The target is a bacterial 2-C-methyl-D-erythritol 2,4-cyclodiphosphate synthase.

Target sequence: MLDSTIRIGHGWDRHQLEKGRALVLMGIVIDSEHGPVAHSDGDVVSHVVSDAILGALSCGDIGKVFPDDKSWTKDISGTELLQKTLEHVRKTNKVKVIQADVIVRLEEPRLSSYLGVIEERLSLILETENIRVTARHGEGIGAIGRKECIDATSVVLVQIEG

Starting binder sequence: HLSKAEREAIAQKLQVRVDGVFEKISVVLPKINRAEKKIEAQGGPGAPKASLDRLARLQARLAKLLVQARILMKRINALRQ

Predicted complex (target, then binder):
Amino acid sequence: MLDSTIRIGHGWDRHQLEKGRALVLMGIVIDSEHGPVAHSDGDVVSHVVSDAILGALSCGDIGKVFPDDKSWTKDISGTELLQKTLEHVRKTNKVKVIQADVIVRLEEPRLSSYLGVIEERLSLILETENIRVTARHGEGIGAIGRKECIDATSVVLVQIEG
Amino acid sequence: HLSKAEREAIAQKLQVRVDGVFEKISVVLPKINRAEKKIEAQGGPGAPKASLDRLARLQARLAKLLVQARILMKRINALRQ
Repeated sequence: MLDSTIRIGHGWDRHQLEKGRALVLMGIVIDSEHGPVAHSDGDVVSHVVSDAILGALSCGDIGKVFPDDKSWTKDISGTELLQKTLEHVRKTNKVKVIQADVIVRLEEPRLSSYLGVIEERLSLILETENIRVTARHGEGIGAIGRKECIDATSVVLVQIEG
Repeated sequence: HLSKAEREAIAQKLQVRVDGVFEKISVVLPKINRAEKKIEAQGGPGAPKASLDRLARLQARLAKLLVQARILMKRINALRQ
């Protein structure tokens, strides 16, 4: 008997925040005084979903699959990276993303006006309506609450079809 | 009658258009957020009609942009199988 065709993946990403840097989530520019310190656009949502997909398929992580020493990876957007992640895993497997859940932790700004559009873009790229993106504050506590960082986690459920 | 290469070339041009739609969405969303905050400060449903009408127009623009994104992405997905 073959193993189950259902796999779970998990991703986590964190970046220091710095005043004046752009904040981008699923390619949506957020009106914010601070944004992540990153070589890329710092799109933690795109990144954690990409890592979760790679993890579900035992394909390494973003850094191993997309080394930053190539010219084409230097200025790649998070959404483009996510699309290339799907292309990569689909080279050897017929992969369907069943569900993705993302929690973003950020003290400011409030993301409520943006979350629906973030979910929509993620849904369009992953080709599933089973998407949730939620935001949590730090409640003034810890590095999130002191506005020092943004982080995100993602869980994805994928199906490998034959 | 289109080859895989021809379909991918079209899909890439459509992807540029999708990215452009989301750039426009990124302009509209902060305006919606500010309009919502203004209405909240003005008493919510009791806010001036002009404030409520502006929010409705911004929301309608967002909805149209999302429809455009969905149509374009469906075409891209069909071209790529």

Every structure and effect reported here is computed rather than measured.

Does F22L, in the binder's first helix, improve or worsen binding relative to the starting design?

Prediction: It worsens it greatly. In the starting design, which remains the reference, F22 rests against the target's I28 and R121. With leucine, the binder cannot be placed reliably, suggesting that the smaller side chain fails to fill the space the ring occupies.

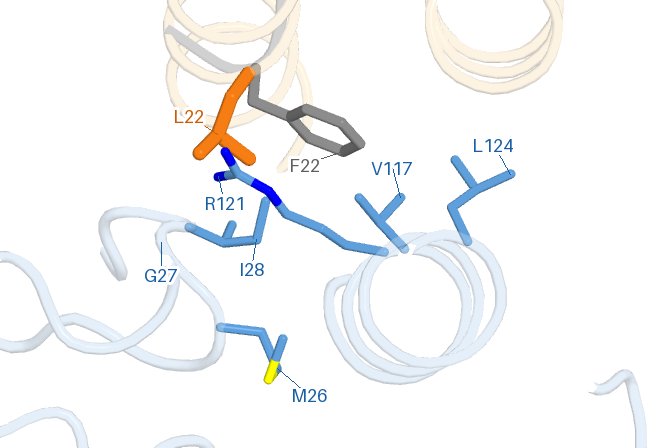
F22L overlaid on the earlier pose, with the old side chain gray, the new one orange, and target residues including I28 and R121 blue. Dashes in these pictures mark polar contacts in a single prediction; the description keeps to bonds found in a majority of the models.

Is binding better after N33D/Q59K, or not?

Prediction: Better, yes. Binder residue 33 loses its hydrogen bond to the target's S113 but still touches it, while residue 59, in the second helix, has no lasting target contact before or after. These contacts do not explain the gain, and neither swap can be credited alone. Both enter the reference.

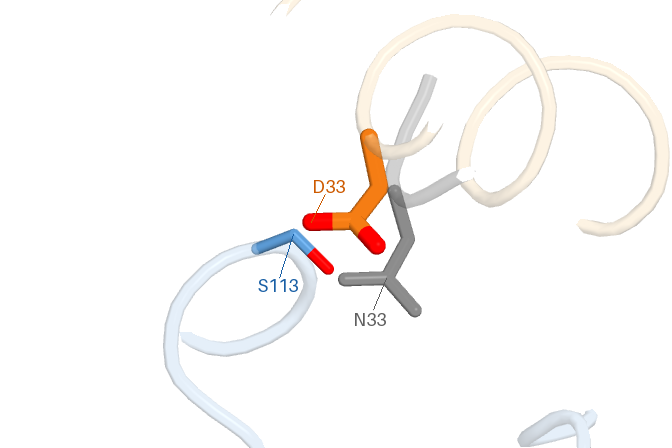
N33D beside the target's S113.

Which better describes the D19Y design: a stronger binder than the reference, or a weaker one?

Prediction: A much weaker one. D19, in the binder's first helix, forms a salt bridge with the target's R121. Tyrosine removes the negative charge and adds a bulky ring, and no dependable bound arrangement emerges.

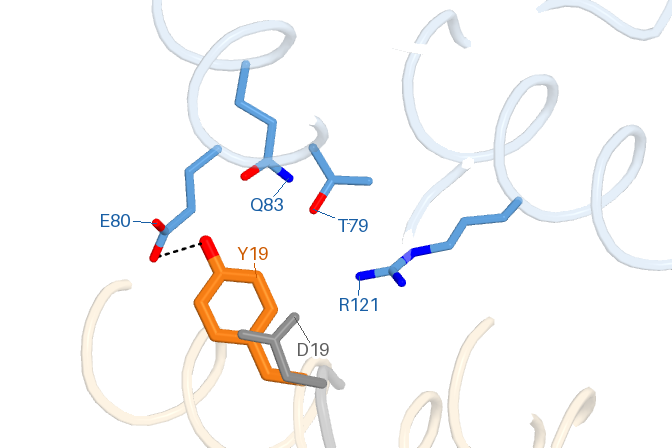
D19Y near the target's T79, E80, Q83 and R121.

Can you tell whether D19N improves or worsens binding?

Prediction: Neither; it looks neutral. Asparagine trades the salt bridge with the target's R121 for a hydrogen bond, and binder I25 loses contact with the target's V117. A polar group of aspartate's size apparently serves here even without a charge. The reference keeps D19.

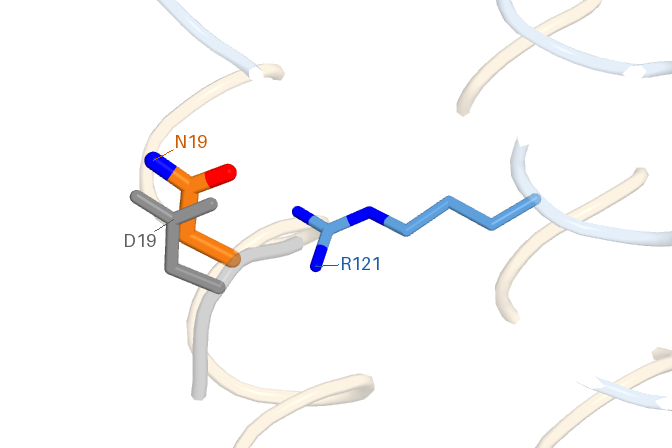
D19N beside the target's R121.

With N33D/Q59K in place, is binding better after F22L?

Prediction: No, it is far worse. The reference's F22 nestles among the target's I28, V117 and R121, and leucine again leaves the binder's placement uncertain. The carried swaps do not seem to ease the need for the ring.

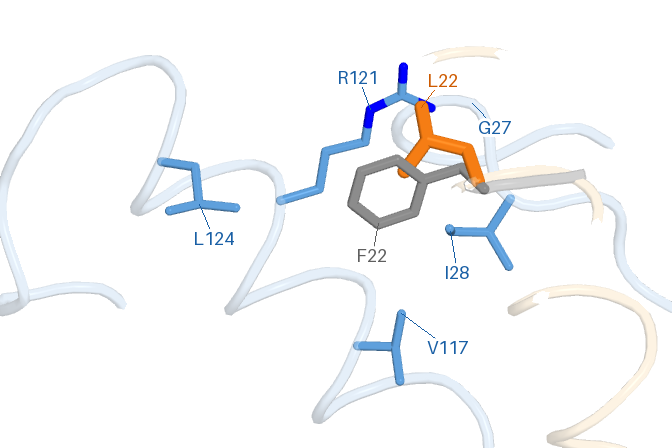
F22L overlaid on the earlier pose, near the target's I28, V117 and R121.

Is the R80F design a stronger binder than the reference, or a weaker one?

Prediction: A far weaker one. R80, at the end of the binder's second helix, only grazes the target's Q83, and phenylalanine finds no steady partner. Binder I25 also leaves the target's V117, but it did so with D19N at no evident cost, so the contacts leave this drop unexplained.

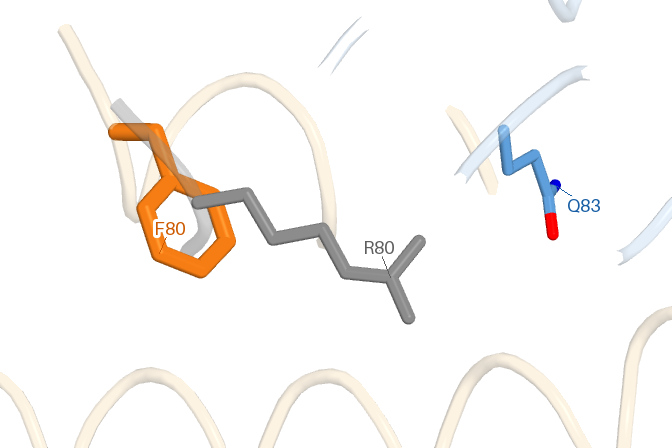
R80F near the target's Q83.

Does D19S improve or worsen binding to the target?

Prediction: It worsens it sharply. The salt bridge to the target's R121 disappears with nothing in its place, the binder shifts, and its R70 comes away from the target's L124. Serine is polar, like the tolerated asparagine, but is probably too short to reach R121.

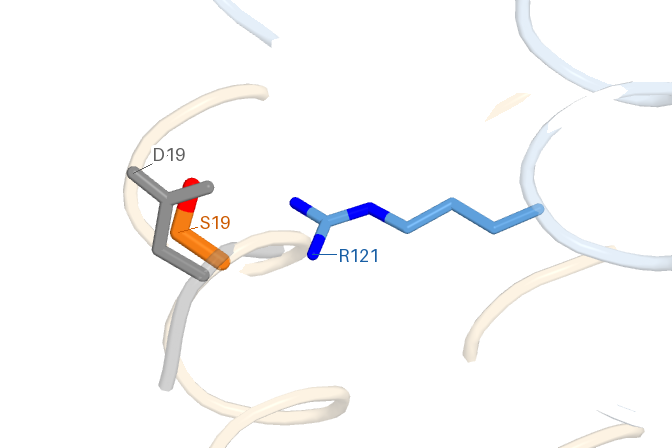
D19S with the target's R121.

Is binding better after D19Y/M73Y, or not?

Prediction: It is much worse. In the reference, D19 pairs with the target's R121, and M73, in the second helix, lies against the target's hydrophobic L124 and I125. The double swap yields no trustworthy complex. D19Y alone does the same, so the effect of M73Y cannot be separated out.

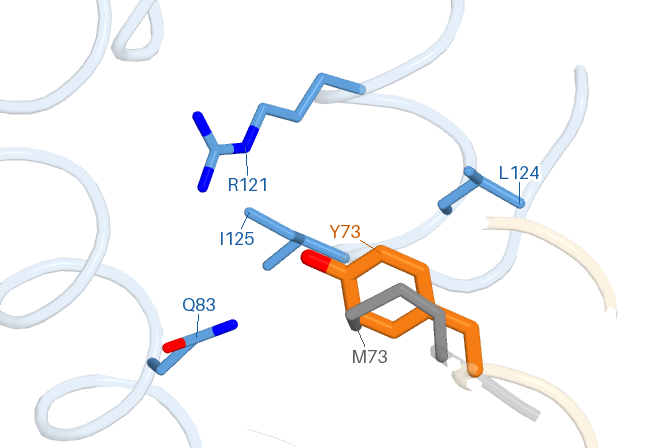
M73Y among the target's Q83, R121, L124 and I125.

Does L29Y make a stronger binder than the reference, or a weaker one?

Prediction: A much weaker one. L29, in the binder's first helix, sits against the target's Y114 and V117, whereas tyrosine meets G116, V117 and E120 as the binder moves. Binder S26 loses its contact and backbone hydrogen bond with target V29, and binder D33 leaves target S113.

Binder E8 gains a salt bridge to target K84 and binder F22 reaches target L124, but binder R80 ends up near K84's like charge. The larger ring probably pushes the helix out of register.

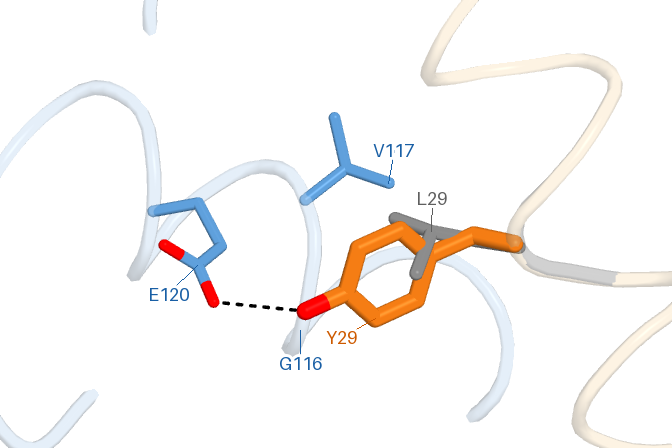
L29Y with the target's G116, V117 and E120, the old binder overlaid on the new pose.

Can you tell whether F22E improves or worsens binding?

Prediction: It worsens it greatly. The ring that touches the target's I28, V117 and R121 is gone, and no reliable placement is found. Glutamate could in principle pair with arginine, but this result and the leucine designs suggest that the site needs a broad nonpolar surface.

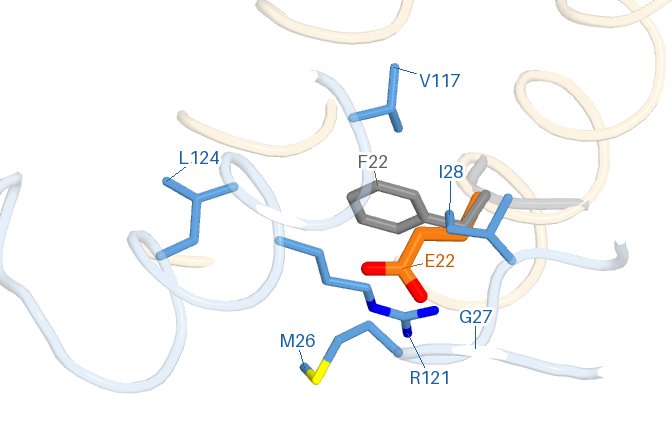
F22E overlaid on the earlier pose, near the target's I28, V117 and R121.

Is binding better after P30N, or not?

Prediction: Better, yes. P30, in the binder's first helix, touches only the target's D31. Asparagine hydrogen-bonds to the backbone of the target's V29 and D31 and to Y114, and fits against its I30, D31 and Y114, although binder I25 loses target V117. An amide can donate and accept hydrogen bonds, which likely suits this target loop better than proline's ring does. P30N joins the reference.

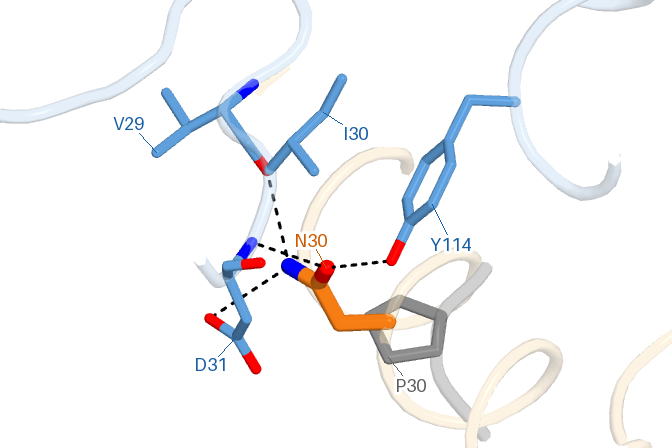
P30N among the target's V29, I30, D31 and Y114.

Which better describes the R70H/R80K design: a stronger binder than the reference, or a weaker one?

Prediction: A far weaker one. R70, in the binder's second helix, forms a salt bridge with the target's E120 and leans on L124, while binder R80 just brushes the target's Q83 and E87. After the swaps, the binding arrangement is uncertain. Losing the salt bridge is a plausible cause, but this design cannot separate the two changes.

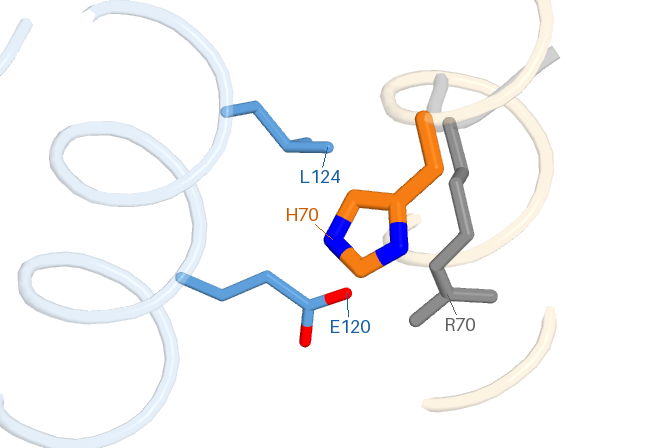
R70H overlaid on the earlier pose, beside the target's E120 and L124.

Does R70S improve or worsen binding?

Prediction: It worsens it severely. Changing R70 alone is enough to leave the binder without a convincing placement. Serine, like histidine, lacks arginine's reach and dependable positive charge, which probably let it engage the target's E120 and L124 together.

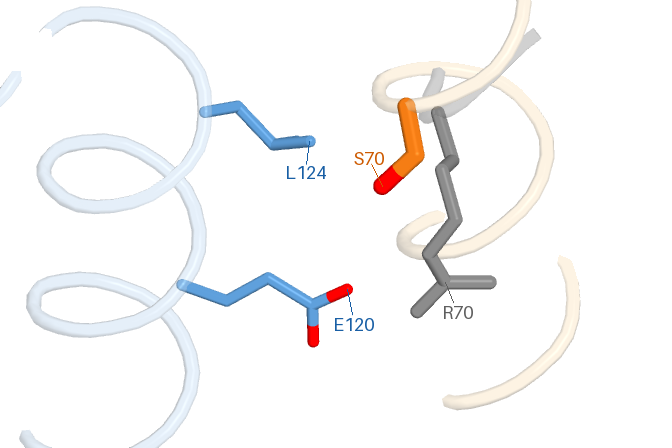
R70S overlaid on the earlier pose, beside the target's E120 and L124.

Is binding better after L52K, or not?

Prediction: Yes, it is better. Neither leucine nor lysine at this position in the binder's second helix keeps contact with the target, so the contacts offer no explanation. Lysine may simply suit a water-exposed position better. L52K is carried into the reference.

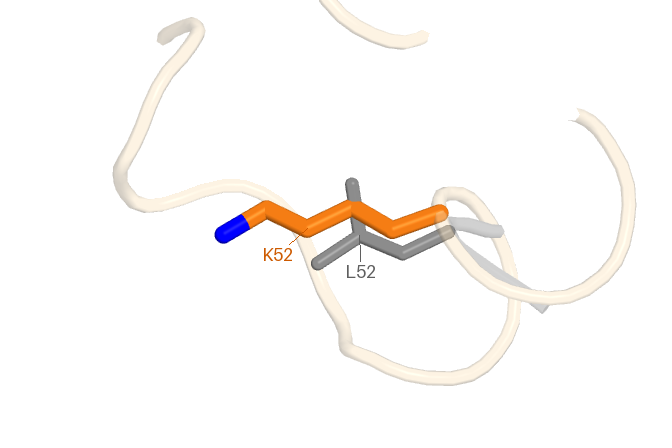
L52K, with no target residue close enough to be drawn.

Is the D33H design a stronger binder than the reference, or a weaker one?

Prediction: Neither; it binds about equally. In the current reference, D33 hydrogen-bonds to the target's S113 and touches both S113 and Y114. Histidine does the same, which suggests that a negative charge is not essential here. The reference keeps D33.

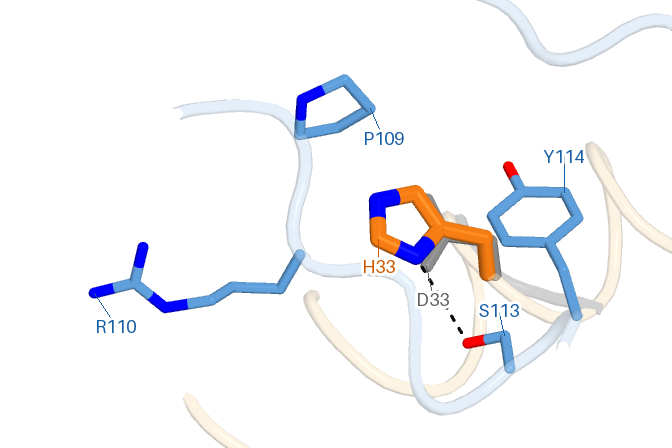
D33H near the target's P109, R110, S113 and Y114.

Can you tell whether N30P improves or worsens binding?

Prediction: It worsens it. Restoring proline removes the hydrogen bonds to the target's V29, D31 and Y114, leaving only a contact with D31. This mirrors P30N and supports the idea that the amide's interactions matter, so N30 stays.

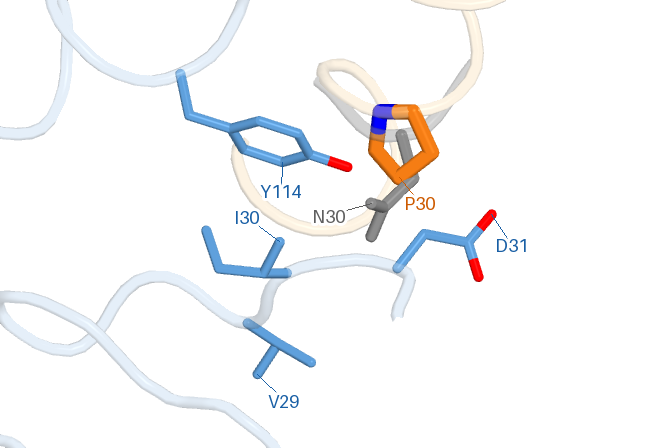
N30P among the target's V29, I30, D31 and Y114.

Is binding better after N30F/D33W, or not?

Prediction: No, it is far worse. Both positions lose their hydrogen bonds: binder F30 touches only the target's D31, and binder W33 scarcely reaches its S113. The salt bridge from binder R34 to target D31 and the hydrogen bond from binder E36 to target S113 also go. The target's V117 gains binder F22 and I25 as neighbours but loses L66. Together, the two large rings seem to disrupt a polar patch, though their separate shares are unknown.

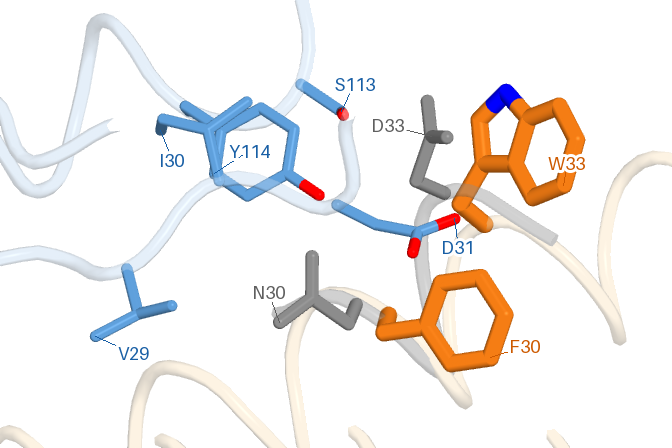
N30F/D33W with the target's V29, I30, D31, S113 and Y114.

With P30N and L52K now present, does D19Y give a stronger binder than the reference, or a weaker one?

Prediction: A much weaker one. Tyrosine again replaces the salt-bridge partner of the target's R121, and the binder has no well-defined placement. Gains elsewhere apparently cannot make up for this swap.

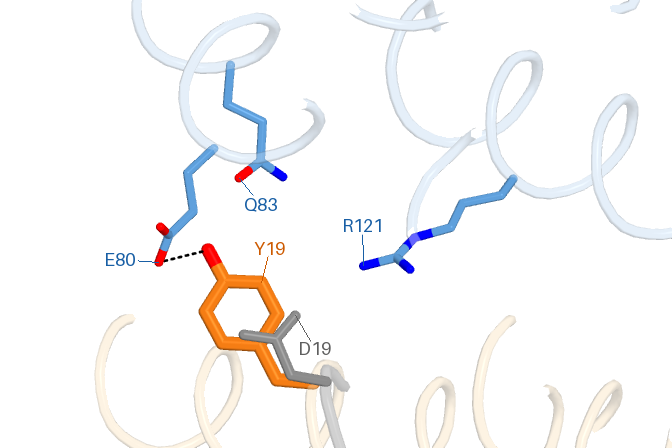
D19Y near the target's E80, Q83 and R121.

The best design overall carries P30N/N33D/L52K/Q59K. It is predicted to bind far better than the starting design, and its interface is modelled with confidence.

Final binder sequence: HLSKAEREAIAQKLQVRVDGVFEKISVVLNKIDRAEKKIEAQGGPGAPKASKDRLARLKARLAKLLVQARILMKRINALRQ

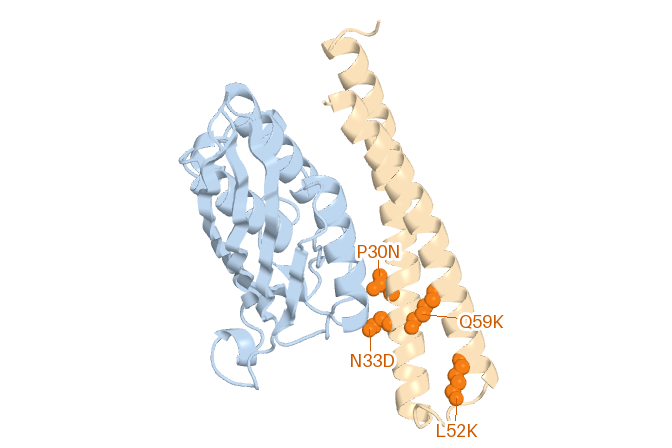
The whole final complex, with the target pale blue, the binder pale orange and side chains that differ from the start as orange spheres.

In the binder's first helix, the predictions favor phenylalanine at 22 against the target's I28 and R121, and leucine at 29 against its Y114 and V117. Position 19 needs a polar group that reaches target R121, either aspartate or asparagine. Asparagine is preferred at 30, where it hydrogen-bonds to the target's loop backbone and Y114, while aspartate or histidine at 33 can engage target S113.

In the second helix, they favor arginine at 70 for the target's E120 and L124, and keeping arginine at 80, for reasons the contacts do not reveal. Lysine at 52 helps without steadily touching the target, whereas lysine at 59 is supported only together with N33D. Binder L62, L66 and M73 cover the target's hydrophobic V117, L124 and I125, though none is tested alone.

The predictions argue against shrinking or charging F22, shortening R70, placing serine at 19 or restoring proline at 30. They also disfavor tyrosine at 19 or 29, and large aromatic rings at 30 and 33 together.